User: My target is a winged helix-turn-helix transcriptional regulator from Actinomycetes.

Target sequence: MPAPSRPPVKGTSLLFDVFVLAKAVQEMLSTAMADGPLTPEEYAVYSHLIEVQPCSPTALARDLRVPAATVTDWVRTMTNRGHARRVPQPADRRSYHLRLTAAGVRAHRRANASFELVNAAFLAALLRPEAELRGHLADIIAATGTGTATDPATG

Starting minibinder: DKDKDKDKEKKKKKKKAAKFFEKLIKKKIKSFSKKQLEKLLKSIEKILKDVIEEVKEDEEDDEDDDEEEKEEDKMMLKLFKALIKIIKKKLKKQ

The predicted pose of the binder on its target:
Amino acid sequence: MPAPSRPPVKGTSLLFDVFVLAKAVQEMLSTAMADGPLTPEEYAVYSHLIEVQPCSPTALARDLRVPAATVTDWVRTMTNRGHARRVPQPADRRSYHLRLTAAGVRAHRRANASFELVNAAFLAALLRPEAELRGHLADIIAATGTGTATDPATG
Amino acid sequence: DKDKDKDKEKKKKKKKAAKFFEKLIKKKIKSFSKKQLEKLLKSIEKILKDVIEEVKEDEEDDEDDDEEEKEEDKMMLKLFKALIKIIKKKLKKQ
Repeated sequence: MPAPSRPPVKGTSLLFDVFVLAKAVQEMLSTAMADGPLTPEEYAVYSHLIEVQPCSPTALARDLRVPAATVTDWVRTMTNRGHARRVPQPADRRSYHLRLTAAGVRAHRRANASFELVNAAFLAALLRPEAELRGHLADIIAATGTGTATDPATG
Repeated sequence: DKDKDKDKEKKKKKKKAAKFFEKLIKKKIKSFSKKQLEKLLKSIEKILKDVIEEVKEDEEDDEDDDEEEKEEDKMMLKLFKALIKIIKKKLKKQ
């Protein structure tokens, strides 16, 4: 059986390899989605909203592990685009939940087509089964402690 | 007309982006084995089927003057069909 076409770079640590991998993935996604309606970050946010909406800004910040200010900027951008609306909460007039509009869902659909295409090409290039690689990634994520980070509220 | 000039520039930009993405895929698949090409082909065909159905659903619900979105959908469908042709042609050579 022939060896893999290219071995890993010698002399680098696994942690550094993961860092370089993350940058390579970011570049690949940015290139693939450059002329679509959403950046990779925006695509991730809209994808999450589709799964969990209606969703409070506080929950969104917690789920995506970003500062509240970042979510405030996202909400402003999405509402200015007509892609999201605020849904007031009857029990608390100062709170709201966020929901994508039909236009936001359509923008996500178009961005998703580009993502699926680049993902299909990426998966087809892999030499190992996806499930095996995901198992290794799960181990790496667990070793960083970020995937198993304790919720401070559980104290 | 300003709006017409903006529409013309956007259409030209999206056509340029589709051609760039086509070139990127051509380059990436140069070293693919027959198995990798067949896997990619099946994936793109599934994506195309899903996009066609999604576009039909949007057209049934959308009575608006959203011609830019309809043009984007047409260009995306053309891109997927062009990529399928490229992959099938390369499979014939192997």

Where does the binder sit?

Reply: Its three helices cover a mostly helical target site, comprising Thr31 to Pro37, a basic patch of Arg106, Arg109 and Arg110, and a largely nonpolar stretch from Ala113 to Leu127. All structures and binding effects here, however plausible, are computed rather than measured.

User: Describe the change in predicted affinity with leucine in place of the binder's Lys14 and tyrosine in place of its Leu83.

Reply: Predicted affinity falls sharply, so the starting design remains the reference. In helix 1, position 14 loses its faint contact with target Asp35. In helix 3, Tyr83 still meets target Leu117. Its bulkier, more polar ring may fit poorly, but either mutation could be responsible.

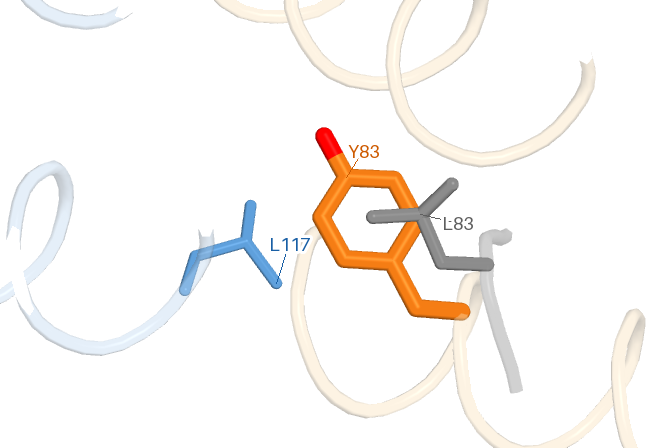
Tyrosine in place of Leu83 beside target Leu117, with the old side chain gray, the new orange and target residues blue. The close-ups each come from a single predicted structure, whose polar contacts are dashed; the text goes by what most predictions agree on, which may be fewer bonds.

User: Is binding better with arginine in place of Lys28 and histidine in place of Gln36?

Reply: No, it's predicted to be much worse. Arg28 reaches target Ala125, but His36, in helix 2, loses glutamine's hydrogen bonds to the target backbone at Ala124 and Ala125. Binder Lys39 also lets go, suggesting that this end of the interface loosens.

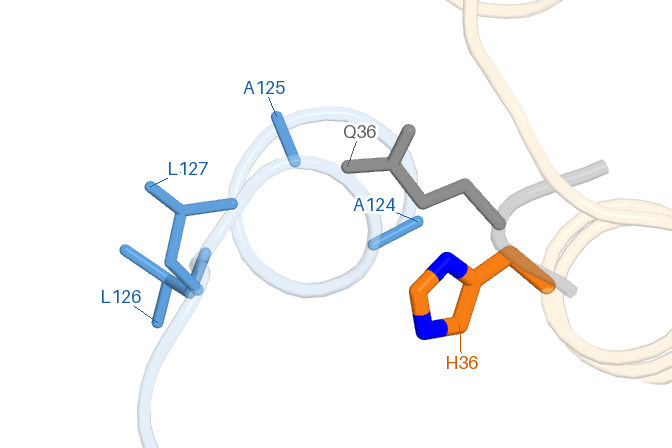
Histidine in place of Gln36, near target Ala124 to Leu127.

User: I'm considering ordering proline in place of Lys28 with serine in place of Asp58. Does this mutant bind better or worse?

Reply: Worse; predicted binding drops. Serine gives up aspartate's salt bridge to target Arg109. Proline loses only a marginal contact with target Ala121, though it may also distort helix 1.

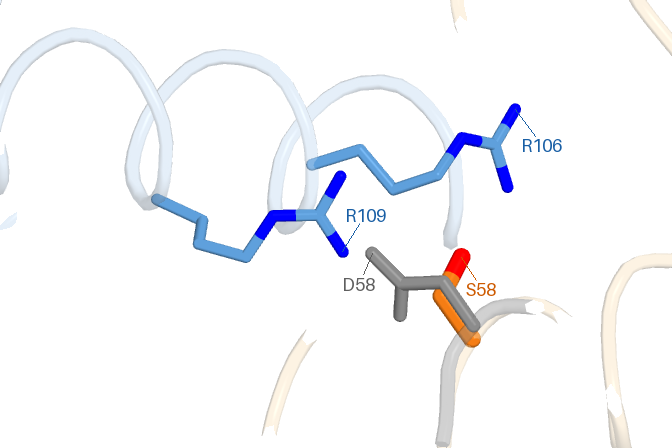
Serine in place of Asp58, near target Arg106 and Arg109.

User: In what direction, if any, would valine in place of Ile47 and glutamate in place of Asp73 move binding?

Reply: Steeply downward, in the prediction. Val47 keeps target Glu116 and adds Ala113, but Glu73 pairs only with target Arg110, whereas aspartate also pairs with Arg109. The shorter acid may fit that arginine pair better.

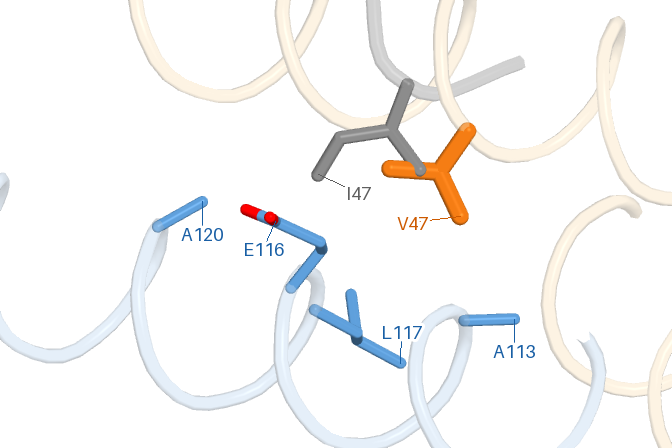
Valine in place of Ile47, near target Ala113 and Glu116.

User: Describe how affinity changes with arginine in place of Phe20 and phenylalanine in place of Val51.

Reply: Predicted affinity rises, and this mutant becomes the reference. In helix 2, Phe51 rests against target Ala113, which valine hardly reaches, while position 20 loses its contact with target Thr31. The ring plausibly fills space over the small alanine, though neither mutation is tested alone.

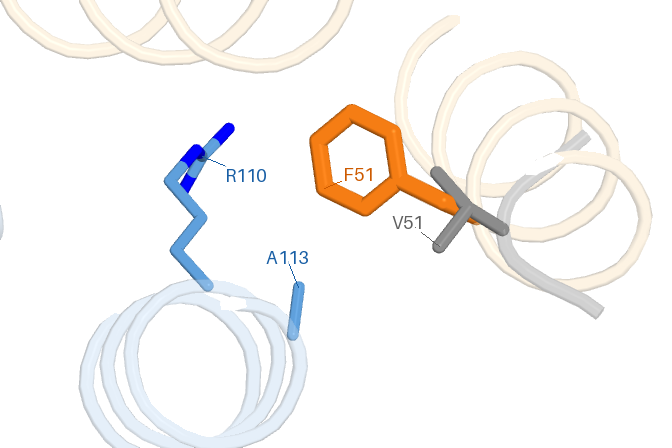
Phenylalanine in place of Val51, near target Arg110 and Ala113.

User: Is binding better with glutamate in place of Leu40 and glutamine in place of Met75?

Reply: No, it's predicted to be far worse, and no reliable bound arrangement emerges. In the reference, Met75 has no lasting target contact, while Leu40, in helix 2, covers target Ala120 and Ala121. Burying a charge against those methyl groups is probably costly.

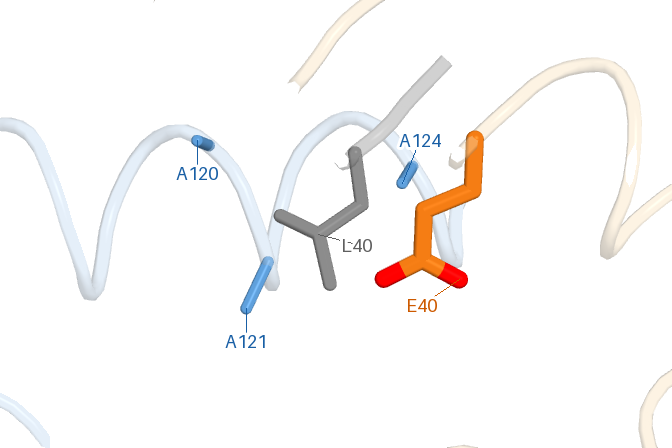
Glutamate in place of Leu40, with target Ala120, Ala121 and Ala124.

User: If I order glutamate in place of Ala18 with arginine in place of Glu69, should I expect better or worse binding?

Reply: Neither; predicted binding is about the same, so the reference stays. Position 18 loses contact with target Asp35, and Arg69 forfeits salt bridges to target Arg106 and Arg110. A new bridge from binder Arg20 to target Asp35 may compensate.

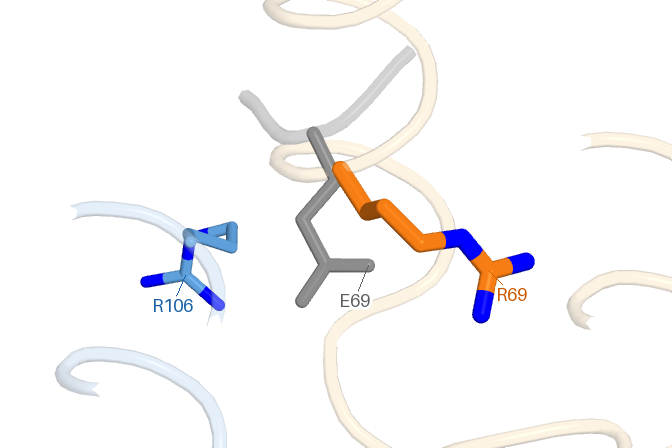
Arginine in place of Glu69 near target Arg106, with the old binder overlaid on the new pose.

User: Which way, if any, would tryptophan in place of Phe32 and threonine in place of Leu40 move binding?

Reply: Far downward, as modelled. Trp32, in a loop, keeps target Ala124 and Ala125 and adds Ala121, but Thr40 only grazes the surface. Threonine seems too small and polar to replace leucine's packing.

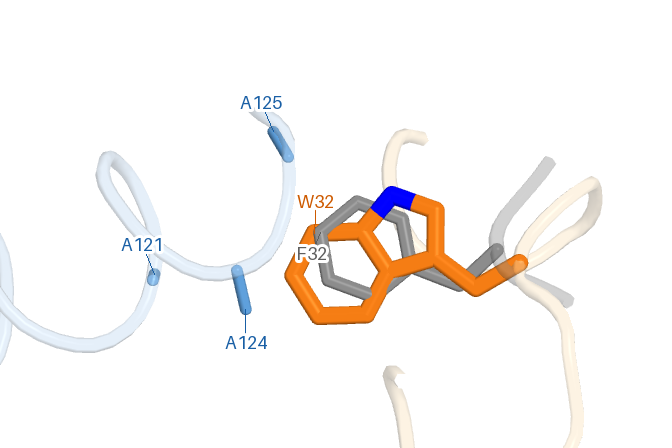
Tryptophan in place of Phe32, near target Ala121, Ala124 and Ala125.

User: Describe the effect of lysine in place of Ile47 and leucine in place of Phe80.

Reply: Predicted affinity falls greatly. Lys47 gains a salt bridge to target Glu116 but also lies against nonpolar Leu117. In helix 3, Leu80 keeps target Leu117 yet loses Ala113. The new charge pair may not repay the lost hydrophobic packing.

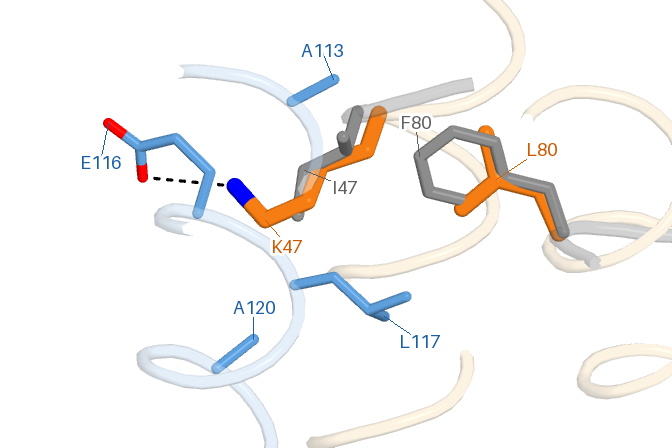
Lysine in place of Ile47 and leucine in place of Phe80, near target Ala113, Glu116 and Leu117.

User: Is binding better with aspartate in place of Glu54 and arginine in place of Glu72?

Reply: Not better; predicted binding is essentially unchanged, and neither mutation is kept. Asp54 still touches target Arg109. Position 72, previously peripheral, gains a salt bridge to target Asp35 and a hydrogen bond to Ser114. The contacts don't explain why these additions bring no benefit.

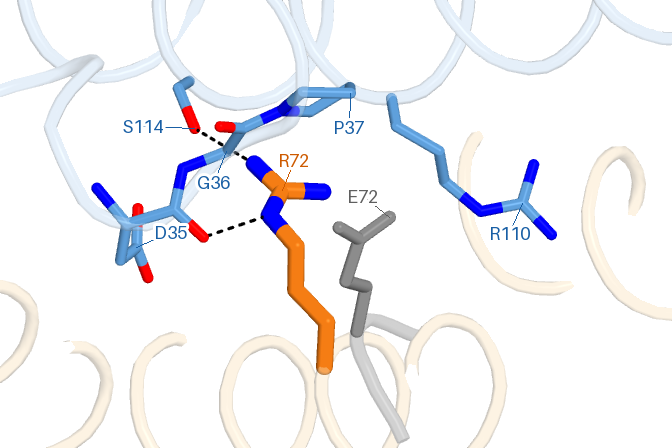
Arginine in place of Glu72, near target Asp35, Gly36, Pro37 and Ser114.

User: I might order glutamine in place of Phe21 with phenylalanine in place of Glu54. Better or worse?

Reply: Better; predicted binding improves, making this the reference. Gln21 gives up target Leu117 and Val118 but hydrogen-bonds to the backbone of target Thr31. Phe54 spreads across target Arg106, Arg109 and Arg110, where glutamate meets only Arg109. Aromatic rings can lie favorably against arginines, although either mutation could supply the gain.

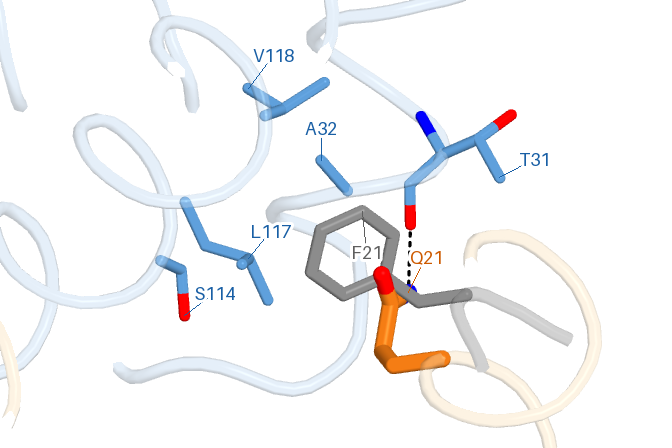
Glutamine in place of Phe21, near target Thr31, Ala32, Leu117 and Val118.

User: In what direction would asparagine in place of Leu40 and phenylalanine in place of Leu83 move binding?

Reply: Sharply downward, by prediction, with the binder's placement uncertain. Both original leucines meet nonpolar target residues, Ala120 and Ala121 for one and Leu117 for the other. A polar amide and a larger ring could each disturb that fit.

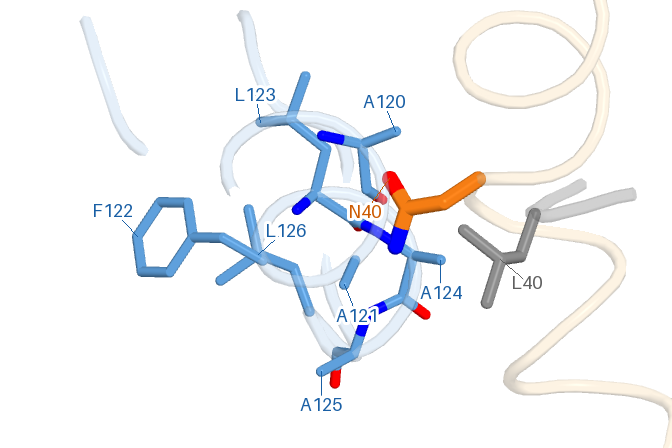
Asparagine in place of Leu40, overlaid on the earlier pose near target Ala120 to Leu126.

User: Describe the change with asparagine in place of Leu40 and glutamate in place of Ile52.

Reply: Predicted affinity falls steeply, again without a dependable pose. Ile52 has no stable target contact, so losing leucine's cover of the target alanines is the likelier cause, though Glu52 might unsettle the binder's fold.

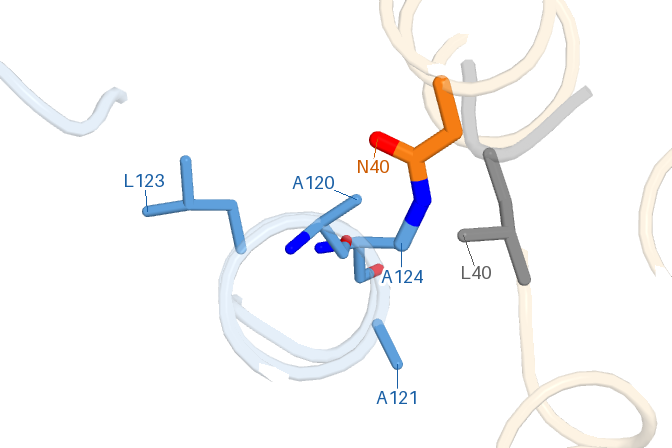
Asparagine in place of Leu40, with target Ala120, Ala121, Leu123 and Ala124.

User: Is binding better with asparagine in place of Leu40 and leucine in place of Met76?

Reply: No, it's computed to be much worse. Position 76 still meets target Ala113, but the binder shifts, and Asn40 hydrogen-bonds to the target backbone at Leu123, Arg128 and Glu130. Binder Gln21 and Gln36 each lose a hydrogen bond. The new bonds apparently cannot replace the original fit.

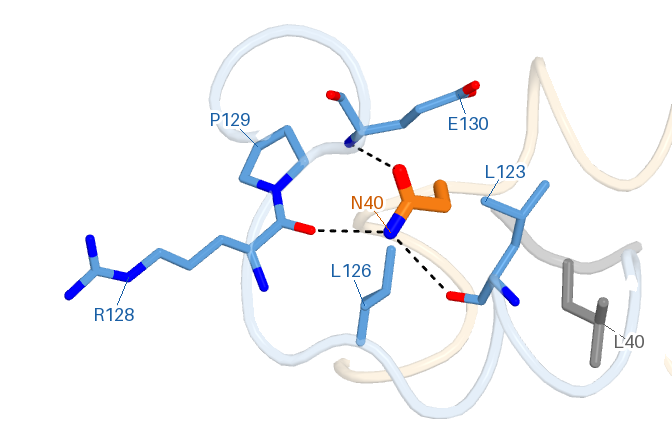
Asparagine in place of Leu40 near target Leu123, Arg128 and Glu130, with the old binder overlaid on the new pose.

User: Suppose I order glutamate in place of Gln21 with methionine in place of Leu83. Better or worse than the reference?

Reply: Worse; expected binding drops. Met83 retains contact with target Leu117, but Glu21 loses the hydrogen bond to target Thr31. Glutamate lacks glutamine's donor group and may be repelled by target Asp35, though methionine could contribute too.

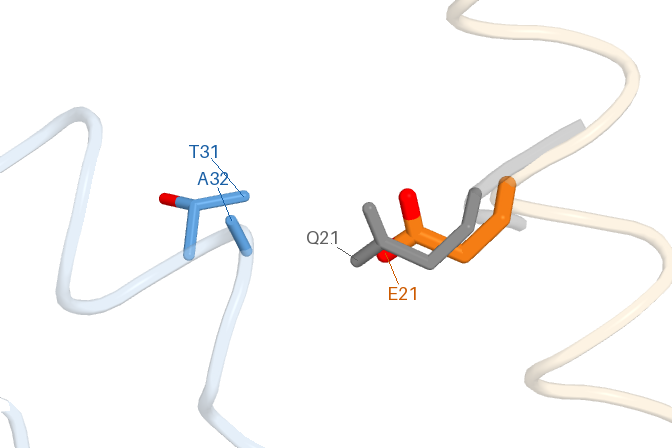
Glutamate in place of Gln21, near target Thr31 and Ala32.

User: Which way would leucine in place of Lys14 and asparagine in place of Leu40 move binding?

Reply: Far downward, in the prediction, and no trustworthy pose results. Leucine's side chain cannot make Lys14's hydrogen bond to the backbone of target Asp35, and asparagine again removes a hydrophobic partner for the target alanines. Both losses may matter.

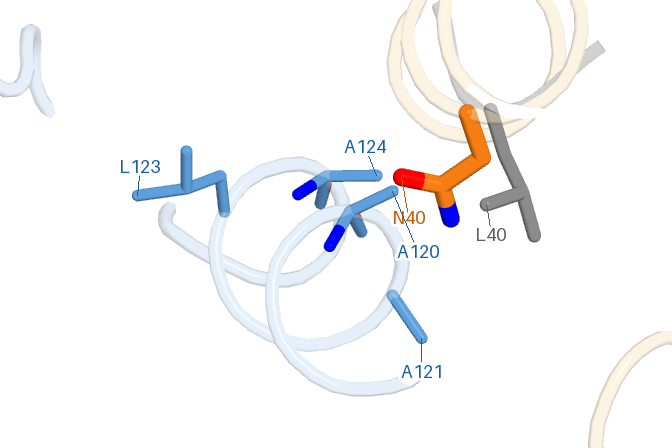
Asparagine in place of Leu40, overlaid on the earlier pose near target Ala120 and Ala121.

User: Describe the change with arginine in place of Gln21 and aspartate in place of Glu63.

Reply: Predicted affinity holds steady, and the reference stands. Arg21 trades the bond to target Thr31 for bonds to Ala32 and Ser114. It also pairs with target Asp35 as binder Arg20 loses that bridge, suggesting an even exchange. Loop position 63 makes no persistent contact either way.

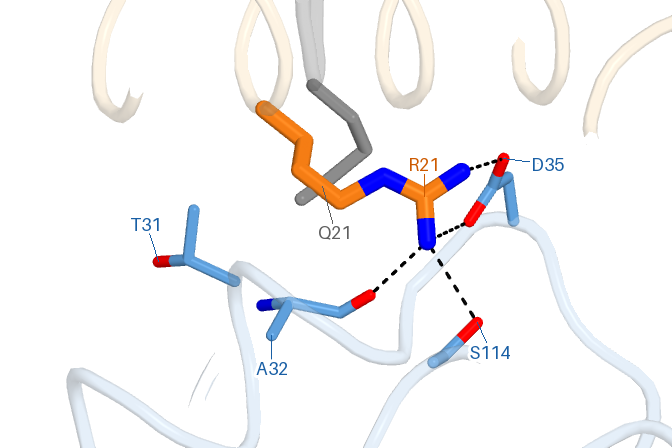
Arginine in place of Gln21, near target Thr31, Ala32, Asp35 and Ser114.

User: Which design is best overall?

Reply: The one carrying Arg20, Gln21, Phe51 and Phe54. It is predicted to bind far better than the start, with a confidently modelled interface.

Final sequence: DKDKDKDKEKKKKKKKAAKRQEKLIKKKIKSFSKKQLEKLLKSIEKILKDFIEFVKEDEEDDEDDDEEEKEEDKMMLKLFKALIKIIKKKLKKQ

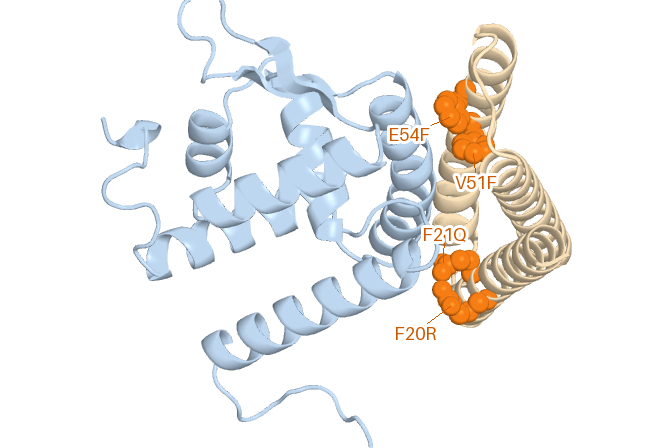
The final complex, with the target pale blue, the binder pale orange and side chains that differ from the start as orange spheres.

User: What does this target want from a binder?

Reply: The predictions favor a hydrophobic center, with binder Leu40 on target Ala120 and Ala121, and binder Ile47, Phe51, Phe80 and Leu83 around target Ala113 to Leu117. At the target's arginines, they favor aromatic Phe54 alongside the binder's acidic Asp58 and Asp73. At the edges, they favor hydrogen-bond donors to the target backbone, namely Gln36 and either glutamine or arginine at binder position 21.

Because the mutations come in pairs, individual roles remain inferences. The clearest thing to avoid is a polar or charged residue at position 40, since every such mutant is predicted to bind far worse. Glutamate at 21, histidine at 36 and the replacements tried at 47 and 83 also accompany predicted losses, and extra salt bridges do not guarantee a gain.